Q: A tryptophan lies among leucines and prolines in this site on AlpA, a putative DNA-binding transcriptional regulator from Pseudomonadota. The target sequence is: MTLELPGLLEKTAFLREKQLVGDAKKQIAGLLPFSRATLWRRVKNGTFPAPIKLSERTTAWSTAEIRKWIADPTGYRASNIHAYR

The starting antibody Fv is: VH: QVQLQQSGPRLVRPSQTLSLTCAISGDSITRSFATHSWIRQSPSRGLEWLGRTTGFYPDYNDYAVSVKSRITVNPDTSRNQFTLQLNSVTPEDTALYYCARFGIVGGGGGDGQFAYWGQGTLVTVSS VL: QSALTQPASVSGSPGQSITISCTGTSSDVGSPYVFNWYQQHPDKAPKVLLYEDSQRPSGVSSRFSGSKSGNTASLTISGLQAEDQADYHCSSYGSNSKLVFGGGTKLTVL

Structure prediction before any mutation:
């Protein structure tokens, strides 16, 4: 059960960047099919959910928003592309 | 490579159900990050998206408002295919019907999105 | 009448550059327009040329480029060739992630 993103989305409220895109240097695969660079490009252009800050040093993605994305990955549009800072 | 092959009748009588099948080869319908759509094309309406299913998240079907009351799109994961059923057809449903697979990929020079289309099926609705 | 407006036709000579526009007529609050482009030759299924406004899939010539300003996307074809004669469709997603196509543009290479 290596990559069951839909099931994981039901079990937890938040996911971190390295869970989503992995760590290429350590050869750890992420849950998403694209790189860190692609993740942040899509956050910036509104084609992937923006993260939120849980604390000053903790950035995470709501699994509720990721569920909306995974249902239509090519059609997802974030409501505010300038929300993340 | 991934290919989509369509099958189904080319002539349907008014009030009947139009049923089409799209078989996928070269990848699984259950692959994450892909969705499967039916799209039709006519001279008067151009390209018109009808609906989609995911194959991996089966309670997540979505349909165009114009056909929502008459349409069903279902995956058949055991046969690696998906179907269109459009009920109560009229001559205005005459069109060239396409199935399509849209999705995202990572890596390579094409990091981003893909689209694969079936060959098209011209369906005439006529008495 | 489509939610995405394209010119019905454009034309150009071999070697020239042409641009096809696509303008959205609706938007979601806080949602950006993000456009795809498809090429369709006669009796063939559409083929993706560009996604996410300007990204080329593998195998698509760099002669095809795209840009966006607000709710208007542009497809530019440089170094026009006879085989570029085709229909060109833009698409985007409307409210509730429904896929929407423009009316299409017939490109004639003279």

How should I read the comparisons?

A: All structures and outcomes here are a model's predictions, plausible but untested by experiment. HC and LC mark the binder's heavy and light chains, each numbered sequentially rather than by an antibody scheme. Each change is made to the parent sequence, the best design so far.

Q: What comes of glycine in place of HC Asp111?

A: The aspartate hydrogen-bonds to target Thr38. Glycine is predicted to weaken binding greatly. No reliable pose emerges, perhaps because the loop loses a polar anchor and gains flexibility.

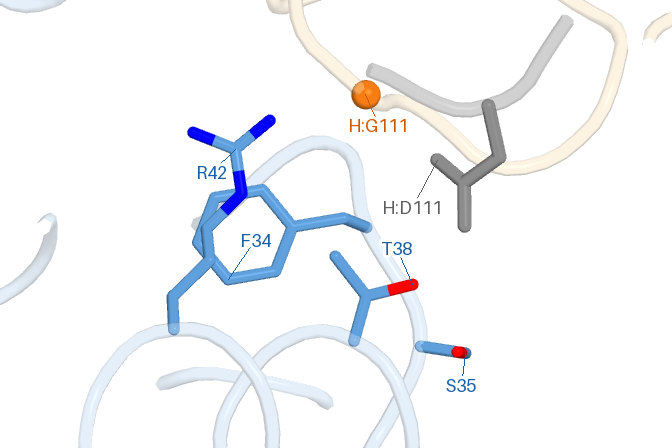
Glycine (orange) in place of HC Asp111 (gray), with target Phe34, Ser35, Thr38 and Arg42 (blue). In every panel, a dashed line is a polar contact in that particular model; only those that persist from model to model count as bonds in the text.

Q: And serine in place of HC Arg52?

A: The arginine forms a salt bridge with target Asp72. This change is predicted to weaken binding, leaving the pose uncertain. Short, neutral serine presumably cannot replace the charge pairing.

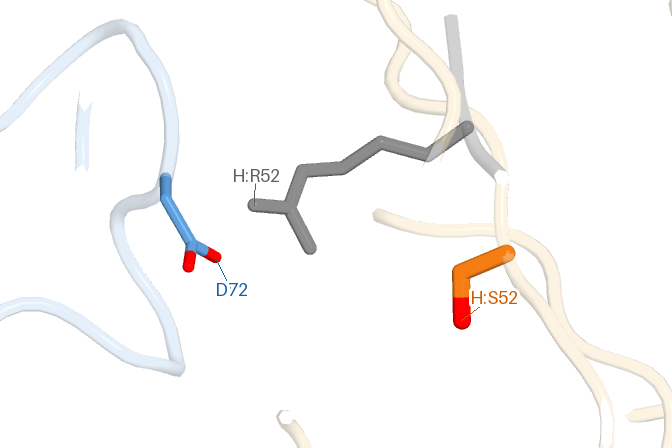
Serine in place of HC Arg52, with target Asp72.

Q: What about alanine in place of HC Gly103?

A: The glycine only grazes target Thr74. Alanine is predicted to strengthen binding and joins the parent sequence. Its own contact stays marginal, but HC Gln113 gains a hydrogen bond to target Arg42, and HC Ile104 trades target Phe34 and Trp69 for Thr74. The methyl group may steady the loop.

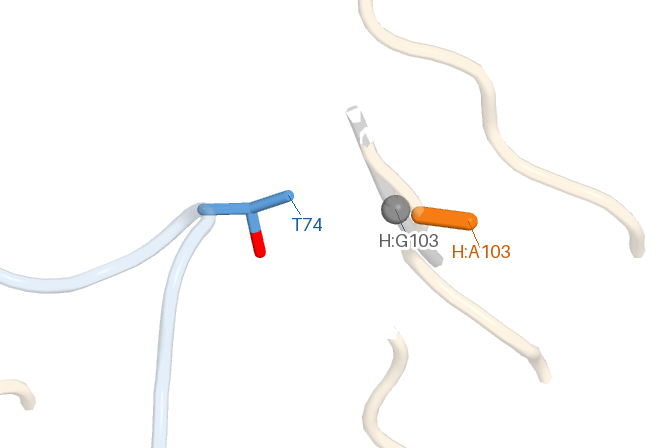
Alanine in place of HC Gly103, with target Thr74.

Q: How does arginine in place of HC Asp111 fare?

A: The aspartate now touches target Phe34 and hydrogen-bonds to Thr38 and the Ser35 backbone. Arginine is predicted to weaken binding. It finds no lasting contact, probably because a long, positive side chain cannot accept those bonds.

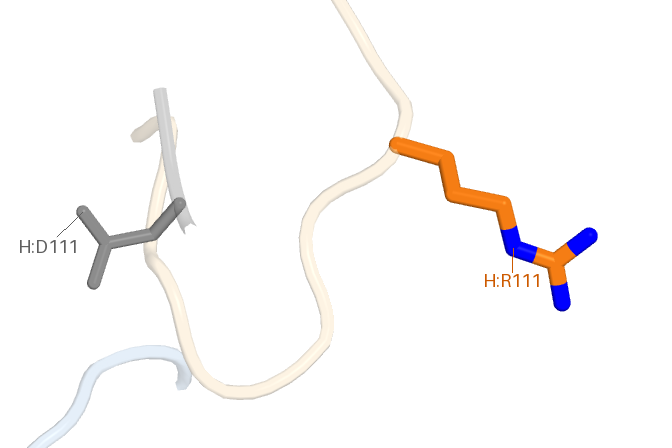
Arginine in place of HC Asp111, with the old binder laid onto the new pose.

Q: And leucine in place of HC Tyr60?

A: The tyrosine rests against target Ala71. Leucine is predicted to strengthen binding and is carried forward. It has no steady target contact, so the benefit may be indirect: HC Tyr57 now meets target Ile70, and HC Asp111 adds a hydrogen bond to target Ser35.

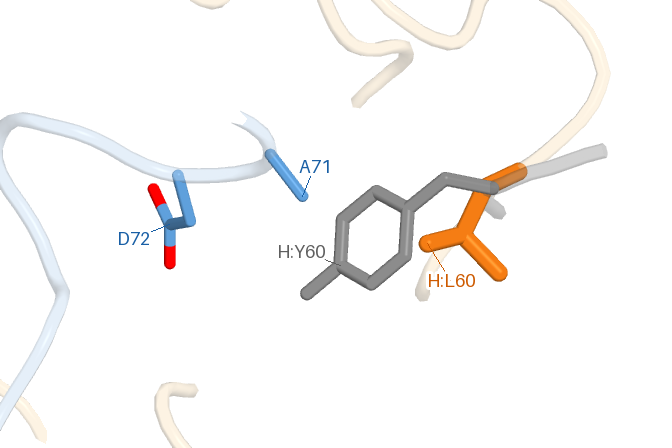
Leucine in place of HC Tyr60, with target Ala71 and Asp72.

Q: What happens with tyrosine in place of HC Ile104?

A: The isoleucine nestles against target Pro33 and Pro73. Binding is predicted to weaken sharply, with no dependable pose. The larger, more polar ring may not fit beside these prolines.

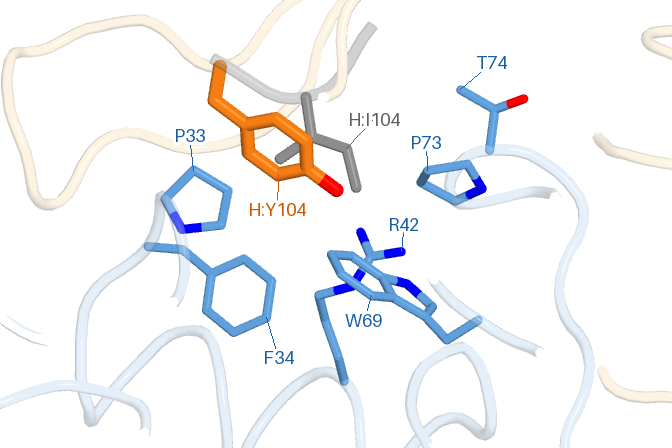
Tyrosine in place of HC Ile104, with target residues including Pro33, Trp69 and Pro73.

Q: The next round puts valine in place of HC Phe102. What follows?

A: The phenylalanine lies against target Thr74. Valine is predicted to weaken binding greatly. The complex cannot be placed with confidence; possibly the ring both covers the threonine and supports its own loop.

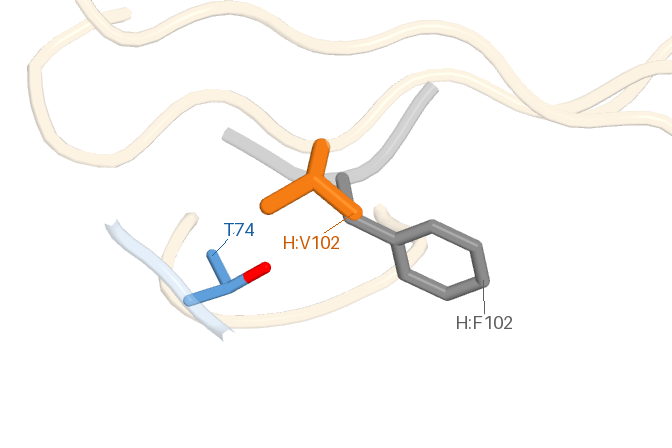
Valine in place of HC Phe102, laid onto the earlier pose, with target Thr74.

Q: And proline in place of LC Gly94?

A: The glycine has no consistent target contact. Proline is predicted to weaken binding. It makes none either, and contacts elsewhere do not explain the result, though proline may strain the backbone.

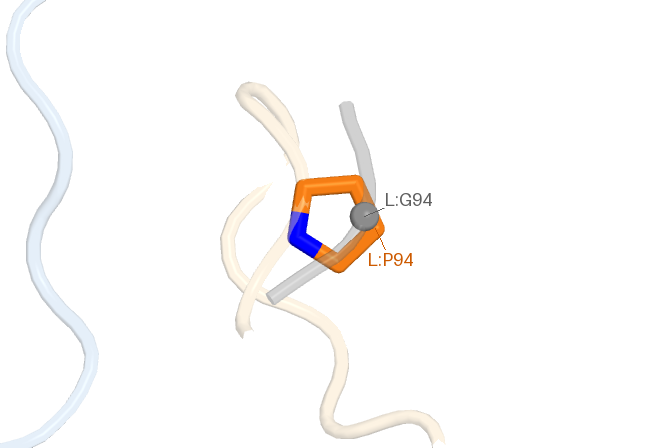
Proline in place of LC Gly94, with no target residue close enough to draw.

Q: What does serine in place of HC Thr54 do?

A: The threonine touches target Ala71. Serine is predicted to strengthen binding and enters the parent sequence. It keeps that contact and adds a hydrogen bond to the same residue's backbone, while HC Phe56 reaches target Leu9. Shedding the methyl group may let the hydroxyl align better.

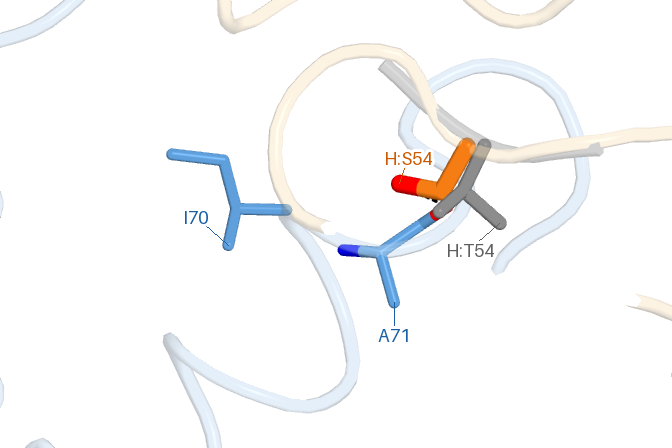
Serine in place of HC Thr54, with target Ile70 and Ala71.

Q: And phenylalanine in place of that HC Ser54?

A: The serine hydrogen-bonds to the backbone of target Ala71. Phenylalanine is predicted to weaken binding. The ring touches target Ala71 and Asp72, but this packing apparently cannot make up for the lost bond.

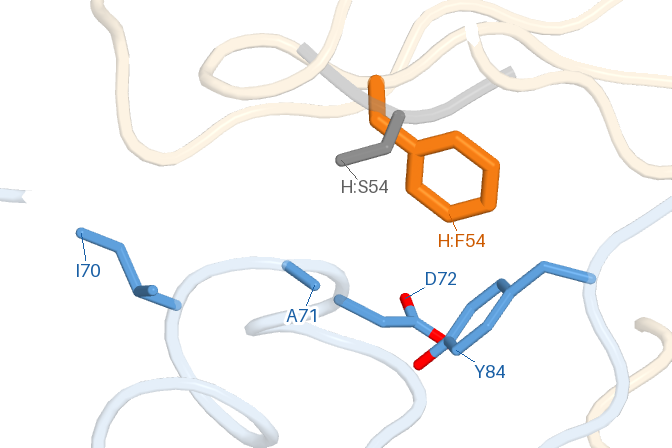
Phenylalanine in place of HC Ser54, with target Ile70, Ala71, Asp72 and Tyr84.

Q: How about asparagine in place of LC Tyr93?

A: The tyrosine hydrogen-bonds to target Thr74 and lies along Thr74, Gly75 and Arg77. Predicted binding is essentially unchanged, so the parent sequence stays. Asparagine keeps only the latter two contacts, suggesting that this hydrogen bond is dispensable.

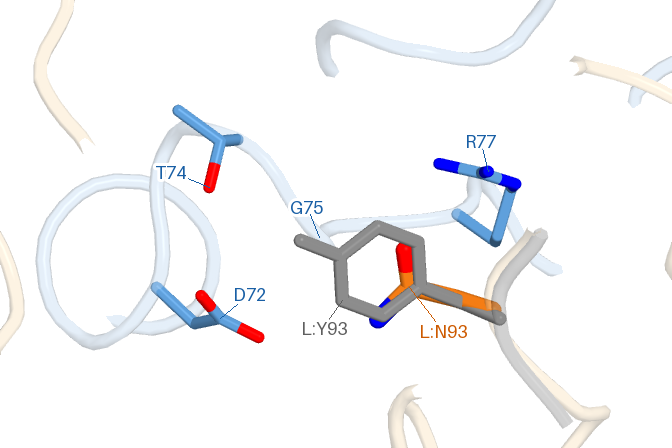
Asparagine in place of LC Tyr93, with target Asp72, Thr74, Gly75 and Arg77.

Q: And histidine in place of LC Ser97?

A: The serine just brushes target Asp72 and Gly75. The change is predicted to weaken binding. Histidine gains a hydrogen bond to the target's Gly75 backbone and touches Tyr76, so contacts alone do not explain the decline.

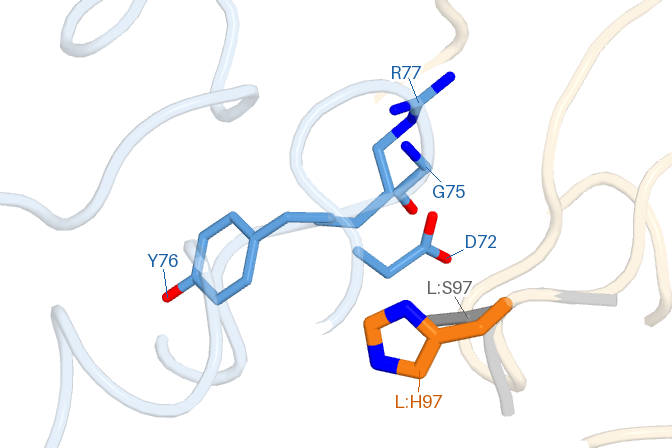
Histidine in place of LC Ser97, with target Asp72, Gly75, Tyr76 and Arg77.

Q: What of the round with alanine in place of HC Asp111?

A: The aspartate hydrogen-bonds to target Ser35 and Thr38 and touches Phe34. Alanine is predicted to weaken binding severely. Of those partners, only Phe34 remains. Like glycine and arginine, alanine lacks the carboxylate, which is probably what this polar patch favors.

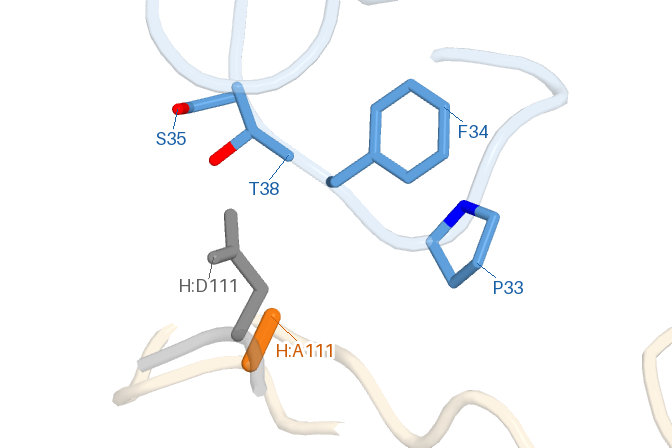
Alanine in place of HC Asp111, with target Pro33, Phe34, Ser35 and Thr38.

Q: And tryptophan in place of HC Ala34?

A: The alanine scarcely reaches target Pro73. Binding is predicted to weaken greatly. Tryptophan finds no stable partner, the pose shifts, and HC Arg52 loses its salt bridge to target Asp72. There is likely too little room for such bulk.

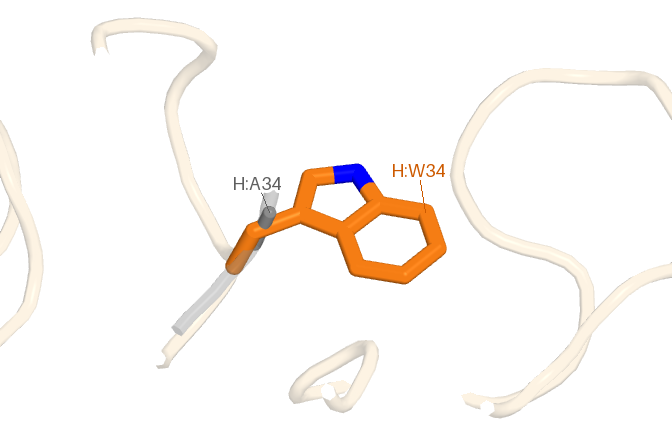
Tryptophan in place of HC Ala34, with the old binder laid onto the new pose.

Q: What about arginine in place of HC Phe56?

A: The phenylalanine sits against target Pro6, Leu9 and Ile70. Arginine is predicted to weaken binding sharply. It merely skims that proline, and HC Ser54 loses its hydrogen bond to target Ala71. A charged group probably suits this hydrophobic patch poorly.

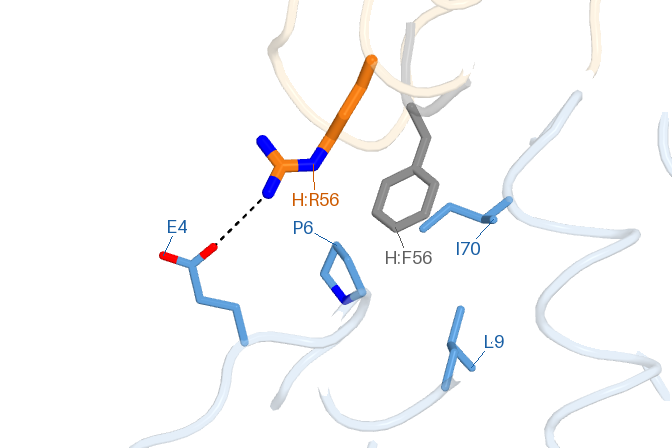
Arginine in place of HC Phe56, with target Glu4, Pro6, Leu9 and Ile70.

Q: Which design comes out best?

A: The one carrying HC Ser54, Leu60 and Ala103. Together these changes are predicted to strengthen binding greatly over the start, with moderate confidence in the modelled interface. Its sequence is: VH: QVQLQQSGPRLVRPSQTLSLTCAISGDSITRSFATHSWIRQSPSRGLEWLGRTSGFYPDLNDYAVSVKSRITVNPDTSRNQFTLQLNSVTPEDTALYYCARFAIVGGGGGDGQFAYWGQGTLVTVSS VL: QSALTQPASVSGSPGQSITISCTGTSSDVGSPYVFNWYQQHPDKAPKVLLYEDSQRPSGVSSRFSGSKSGNTASLTISGLQAEDQADYHCSSYGSNSKLVFGGGTKLTVL

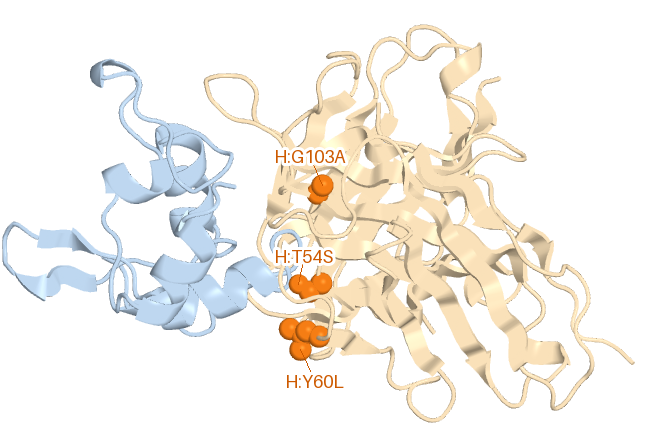
The final complex, with the target pale blue, the binder pale orange and side chains that differ from the start as orange spheres.

Q: So what does this target want from a binder?

A: The predictions favor well-fitted hydrophobic side chains: HC Phe56 on target Pro6, Leu9 and Ile70, HC Ile104 on target Pro33 and Pro73, and HC Phe102 on target Thr74. They also favor specific polar partners: a carboxylate at HC Asp111 for target Ser35 and Thr38, a positive charge at HC Arg52 for target Asp72, and a small hydroxyl side chain at HC Ser54 for the target's Ala71 backbone.

HC Phe33 covers the patch around target Trp69, and LC Glu52 pairs with target Arg41 and Arg42, though no round tests either. LC Tyr93 tolerates asparagine.

The predictions disfavor large rings in place of HC Ala34, Ser54 or Ile104, arginine against the hydrophobic patch, and loss of the polar anchors. Even at the margins, they argue against proline in place of LC Gly94 and histidine in place of LC Ser97.